Target, sterol carrier protein 2 from the Culex pipiens complex: MSLKSDEVFAKIAKRLENIDPANRQVQQVYKFRITKDGKVVKNWVMDLKAVKLTESDGDAEATLIMDDEIMFAIGTGAMPAKEAMAQDKMEVEGQVELIFLLEPFIASLK

Starting design, an 89-residue minibinder: SEELAREFRRILMDAIRDFVPELKGLRGEHEAYIEAAVREWAEARRGEGVSEADLHRERQRLRNRILARLFDEFEEMPEEVLRDFLRAQ

Predicted starting complex, target first:
């Protein structure tokens, strides 16, 4: 199924292709669990150690869970991640402090 | 210039990397607060049939409030780092 957030993850994949592995600033593994109507419809693992994005429900140090429309809004700059959290439109599990390492990367996608 | 922008981003990332270990050290304290608050929340609703899904949702709500406040602090960091960086040029 085609999701609006697929566009955001395509930009992430493209960005990762251009990262110099020898000059990595962030080496963490994140999972994005995308929902629609409260049901998980897609999982992505963004492995910044291997510099690879895969569609999978694999292991990660931090997991972010949100609706497809919310992920699209965050990824395109229409909504700050802080706002999504304040409105309970995002959940973070695991080593939650790692999201702060992710912020500069997400901001650079715009 | 492109080189200066790249240097600034590296310095900013170093500052963020210092901030994250501090937050990691507080994670246990934050999770203990969340569990205590959820316990009180559930006790106040005794007899209402609070499910595990309800408890999970309340944990996430409380975690989100903590994270949102930490984001307020985090948002001040780039401006401070940029000001210091430009002064050093």
């Amino acid at each position: 199924m085609s999701l609006k957030s697929d566009e955001v993850f395509a930009k992430i994949a493209k960005r990762l292709e251009n990262i110099d592995p020898a000059n990595r600033q962030v080496q963490q593994v994140y999972k994005f669990r995308i929902t629609k109507d409260g049901k998980v419809v897609k999982n992505w693992v963004m492995d910044l150690k291997a510099v690879k994005l895969t569609e999978s429900d694999g292991d990660a140090e931090a997991t972010l869970i949100m609706d497809d429309e919310i992920m699209f809004a965050i990824g395109t700059g229409a909504m700050p991640a802080k706002e999504a959290m304040a409105q309970d439109k995002m959940e973070v599990e695991g080593q939650v402090e790692l999201i702060f390492l992710l912020e500069p990367f997400i901001a650079s996608l715009k | 210039s492109e080189e200066l922008a790249r240097e600034f981003r590296r310095i900013l990332m170093d500052a963020i990397r210092d901030f994250v270990p501090e937050l990691k050290g507080l994670r246990g304290e934050h999770e203990a607060y969340i569990e205590a608050a959820v316990r009180e929340w559930a006790e106040a609703r005794r007899g209402e049939g609070v499910s595990e899904a309800d408890l999970h949702r309340e944990r996430q709500r409380l975690r989100n409030r903590i994270l949102a406040r930490l984001f307020d602090e985090f948002e001040e960091m780039p401006e401070e780092v940029l000001r210091d960086f430009l002064r050093a040029q």

The target site offered a nonpolar patch, including M85, V96, I99, F100 and L101, bordered by Q25 and the charged K82, D88, E91, E97 and E103. Binder helix 1 lay along target Q25, E97 and L101, while helix 2 covered the side around target M85.

All structures and binding effects here came from computation, not measurement. Every edit was made in the binder, on the best design so far, called the working design.

## Mutant 1

The edits were Q60W, R61H, N64H and F74Y. Q60 had touched target E91, R61 target D88, and F74 target F100 and E103. N64 had hydrogen-bonded to target D88 and the backbone of target M85 and M90. This set was predicted to fall far short of the starting design. No reliable complex emerged, leaving the cause unclear.

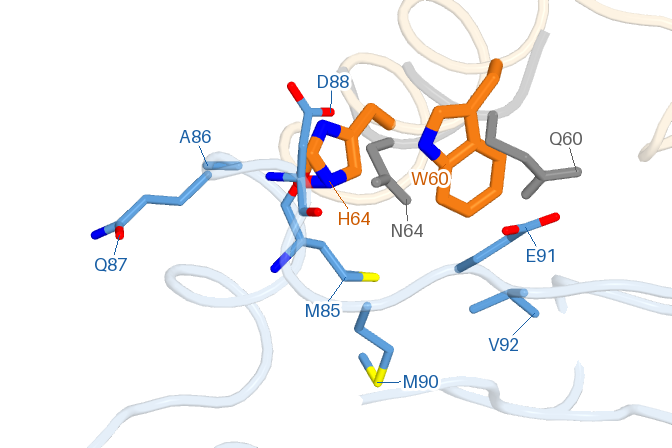
N64H and Q60W near target M85, D88 and E91, with old side chains gray, new ones orange and target residues blue. Only one of the repeated predictions is pictured each time, with dashes for its possible hydrogen bonds; the discussion ignores those that don't recur across predictions.

## Mutant 2

K24A shortened a lysine lying against target E97, and A53E changed a residue without lasting target contact. The outcome was a predicted gain in binding, and both edits were kept. A24 still touched target E97 and E53 found no partner, so the contacts did not explain the gain.

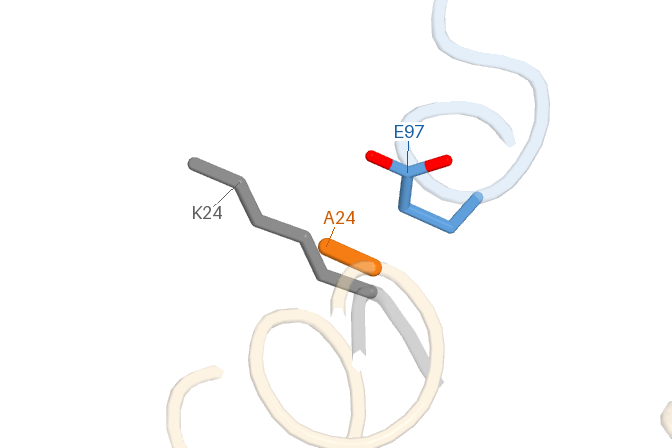
K24A beside target E97.

## Mutant 3

R17H replaced a hydrogen-bond partner of target Q25, and N64K replaced the backbone-binding asparagine. Predicted affinity went down sharply, and the binder could not be placed reliably. One possible reason was that lysine cannot both donate and accept hydrogen bonds as an amide does.

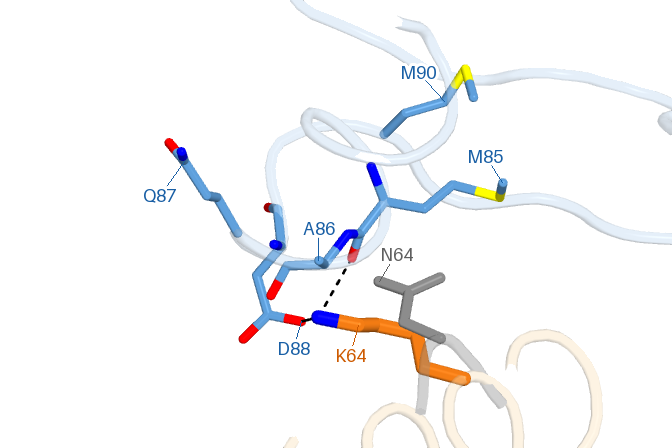
N64K near target M85, D88 and M90.

## Mutant 4

R17H returned with F71Y, at a ring nestled among target K82, M85, I99, F100 and E103. The pair boosted modelled binding and was carried forward. Y71 kept those neighbors and hydrogen-bonded to target E103, while H17 bonded to the backbone of target Q25 and touched target L101. Either edit could have helped, and N64K became the likelier culprit in mutant 3.

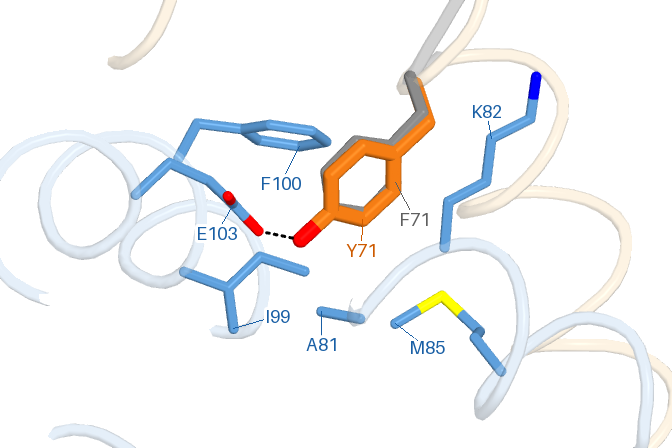
F71Y among target K82, M85, F100 and E103.

## Mutant 5

A32R changed a residue outside the interface, and Q60V one resting on target E91. Computed binding stayed about where it was, and neither edit was kept. V60 still met target E91, suggesting that this contact needed no amide.

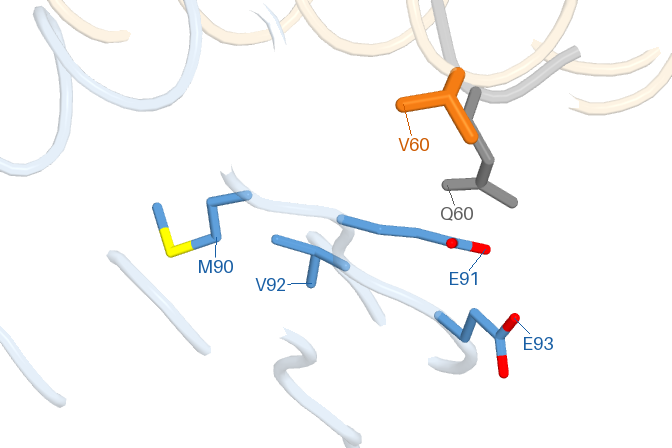
Q60V beside target E91.

## Mutant 6

Q60V, next to target E91, was tried again with A5E, R10E and P78R, at positions lacking stable target contacts. Predicted affinity increased, and this became the working design. V60 stayed against target E91, and E10 only grazed target Q25. The contacts offered no clear explanation.

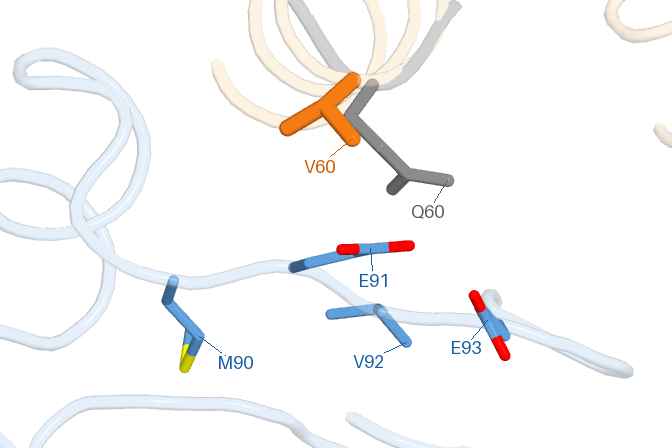
Q60V near target E91, V92 and E93.

## Mutant 7

I16Y and A24Y put tyrosines where I16 had touched target L101 and P104, and A24 target E97. The pair was predicted to underperform the working design by a wide margin. Y24 still met target E97, but Y16 lost target L101, and binder Y71 lost its hydrogen bond to target E103. The added bulk may have shifted the binder.

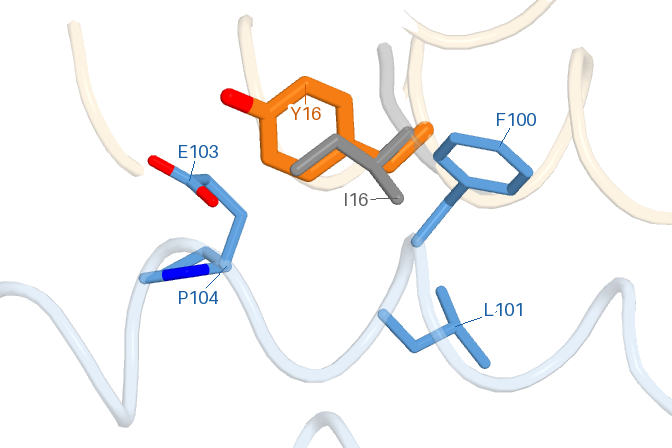
I16Y near target L101 and P104.

## Mutant 8

M13F changed a contact with target Q25, V26 and P104, and L23F one with target E97 and F100. The result was a loss of computed binding. F13 kept its partners, whereas F23 left target F100 and only brushed target E97, hinting that leucine fitted better.

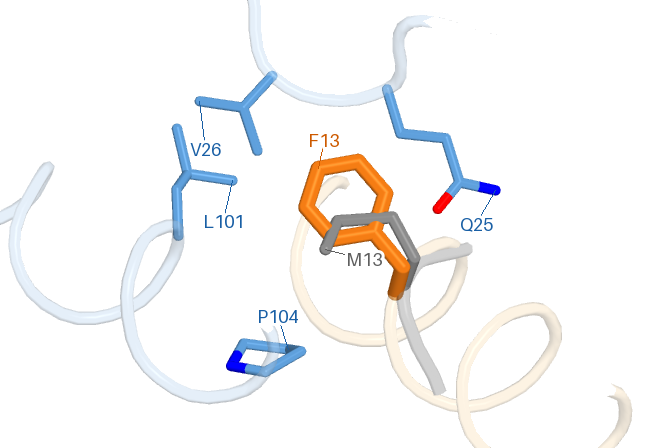
M13F near target Q25, V26 and P104.

## Mutant 9

F19M replaced a ring against target F100, and H56N a hydrogen-bond partner of target E91. Predicted affinity stayed much the same, so the working design stood. M19 still reached target F100, while N56 lost the bond, which therefore seemed dispensable.

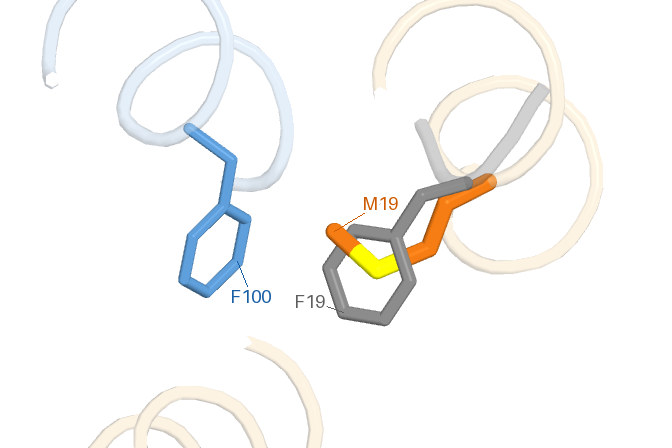
F19M beside target F100.

## Mutant 10

This mutant combined I16S, R27Y, R61M and Y71W. I16 had touched target L101 and P104, R27 had formed a salt bridge with target E97, R61 had grazed target D88, and Y71 had bonded to target E103. Together the edits greatly reduced modelled binding. M61 settled against target D88, but S16 scarcely reached target L101, and the salt bridge and hydrogen bond vanished. Any of these losses could have mattered.

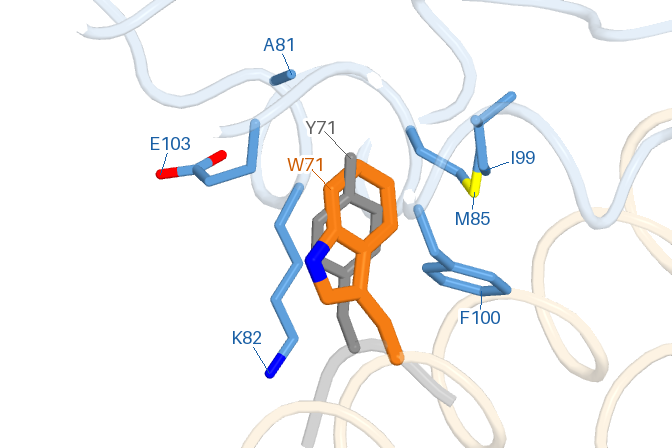
Y71W among target A81, K82, F100 and E103.

## Mutant 11

The edits were H17Y, A24R, R61K and R65Y. H17 had bonded to target Q25, A24 had touched target E97, and R61 had grazed target D88. R65 had paired with that aspartate and bonded to the backbone of target M85 and A86. Predicted binding got far worse. Without a trustworthy complex, no single edit could be blamed.

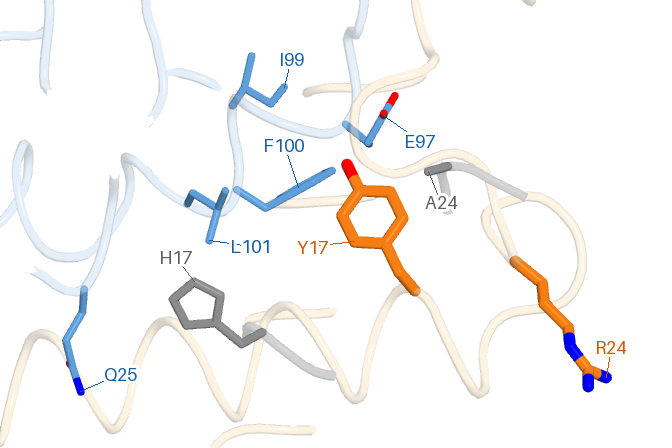
H17Y and A24R, laid onto the earlier design's pose, near target Q25, E97 and L101.

## Mutant 12

A68G and E75Q changed residues near target K82, which A68 had brushed and E75 had held in a salt bridge. Computed affinity roughly held, and the edits were not adopted. Q75 lost the bridge, which may have been worth little, as is common for ion pairs exposed to water.

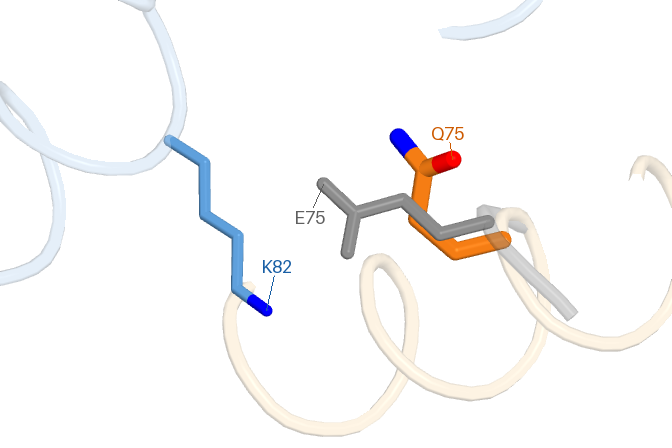
E75Q beside target K82.

## Mutant 13

R27K changed the salt-bridge partner of target E97, and N64L the asparagine bonded to target M85, D88 and M90. The mutant was predicted to trail the working design badly. K27 merely grazed target G94, and L64 kept its neighbors without hydrogen bonds. Positive charge alone apparently could not preserve the bridge, though either edit could have caused the drop.

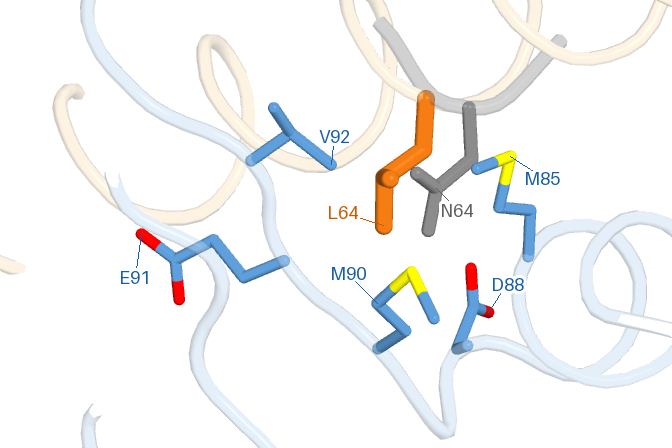
N64L near target M85, D88 and M90.

## Mutant 14

L12I, V20M, L23F and R27Y all lay in helix 1. L12 had brushed target P104, and the other residues had all contacted target E97. The outcome was a large predicted loss of binding. M20 additionally reached target L98, but F23 and Y27 both left target E97. The missing salt bridge plausibly contributed.

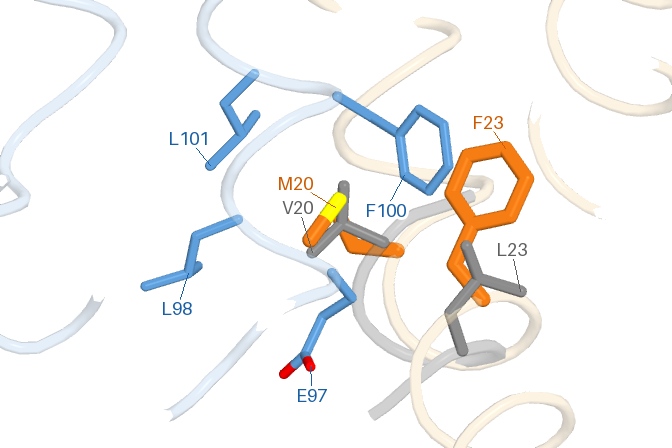
V20M and L23F near target E97, L98, F100 and L101.

## Mutant 15

V60H, beside target E91, accompanied N64L at the backbone-binding asparagine. Predicted affinity fell steeply. H60 kept its contact, but L64 made only glancing ones. Since binder R27 was unedited this time, the result strengthened the case for the asparagine's hydrogen bonds.

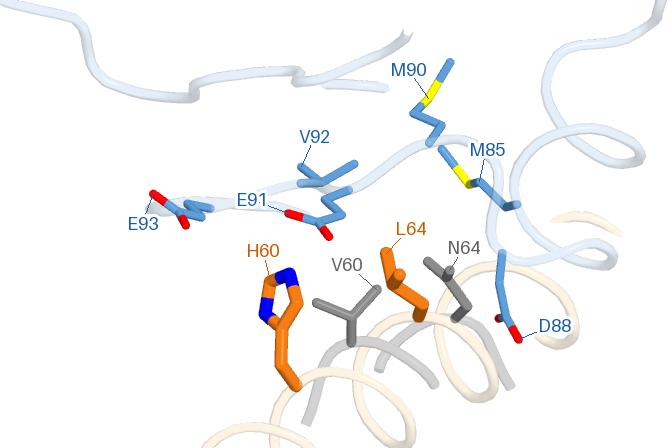
N64L and V60H near target M85, D88, M90 and E91.

## Mutant 16

L12I and R61M changed marginal contacts, Y71H the ring bonded to target E103, and D72P a salt-bridge partner of target K82. The combination severely weakened modelled binding and gave no dependable complex. Proline may have disrupted helix 2, although its effect was not isolated.

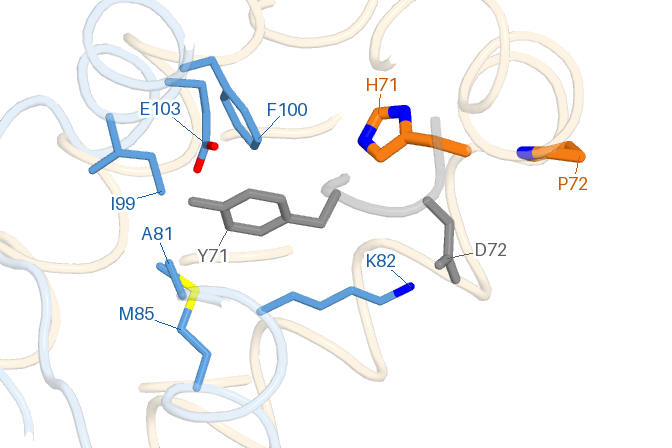
Y71H and D72P, laid onto the earlier design's pose, near target K82, M85 and E103.

## Mutant 17

F19L changed the ring against target F100, and R65E reversed a charge paired with target D88. Expected binding was about unchanged, and neither edit was kept. Both new residues lost steady contact with the target, suggesting that these positions contributed little.

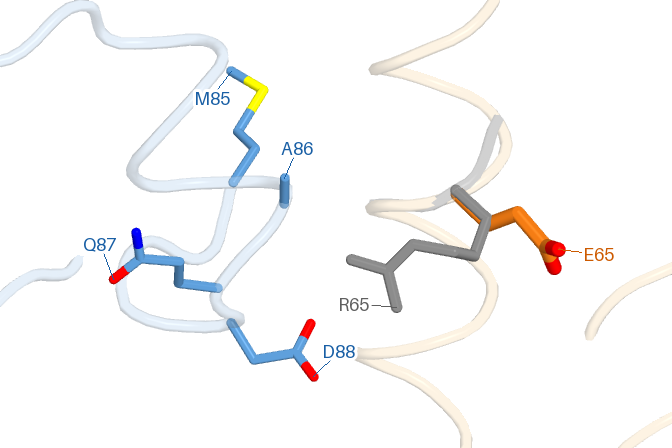
R65E near target M85, A86 and D88.

## Mutant 18

R27L replaced the arginine paired with target E97, and F74W enlarged a ring against target F100 and E103. Predicted affinity decreased greatly. W74 kept its partners, while L27 touched target V96 and E97 without a salt bridge. Losing that bridge was a likely cause, though tryptophan's bulk could also have interfered.

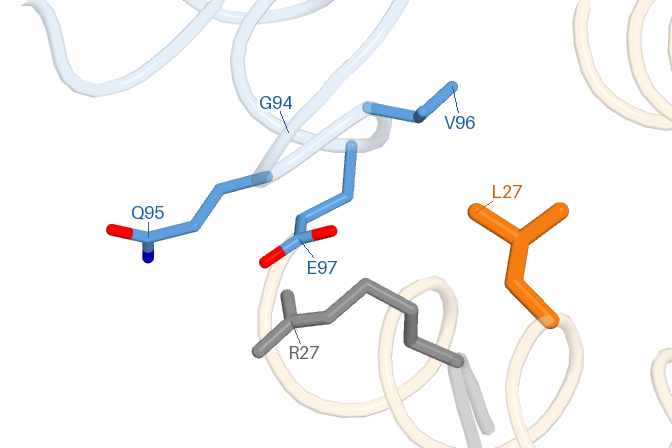
R27L near target Q95, V96 and E97.

## The final design and its interface

The best design was mutant 6, carrying A5E, R10E, R17H, K24A, A53E, Q60V, F71Y and P78R. It was predicted to bind far better than the start, with a confidently modelled interface.

Final sequence: SEELEREFREILMDAIHDFVPELAGLRGEHEAYIEAAVREWAEARRGEGVSEEDLHRERVRLRNRILARLYDEFEEMREEVLRDFLRAQ

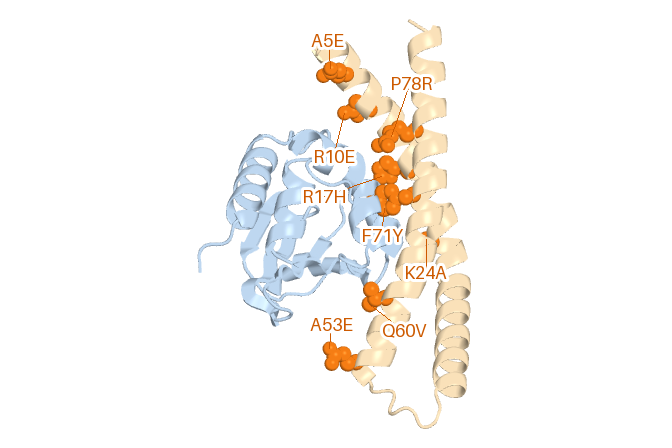
The final complex, with the target pale blue, the binder pale orange and side chains that differ from the start as orange spheres.

The predictions favored a nonpolar core flanked by well-placed polar groups. Binder R27 supplied a salt bridge to target E97, and binder N64 a short amide for target D88 and the nearby backbone. Every mutant replacing either fared far worse, although each carried other edits too.

In the core, the favored binder had aliphatic I16, V20, L23 and L67 against the target surface from V96 to L101. Binder Y71 added a ring with a hydroxyl for target E103, and binder H17 a hydrogen bond to target Q25, their predicted benefit seen only together.

Binder positions 19, 56, 60, 65 and 75 tolerated the changes made in otherwise mild mutants, so a visible contact was not always an important one. The predictions argued against combinations that put larger aromatic residues on the contact face of helix 1, placed proline in helix 2, or gave up binder R27 or N64.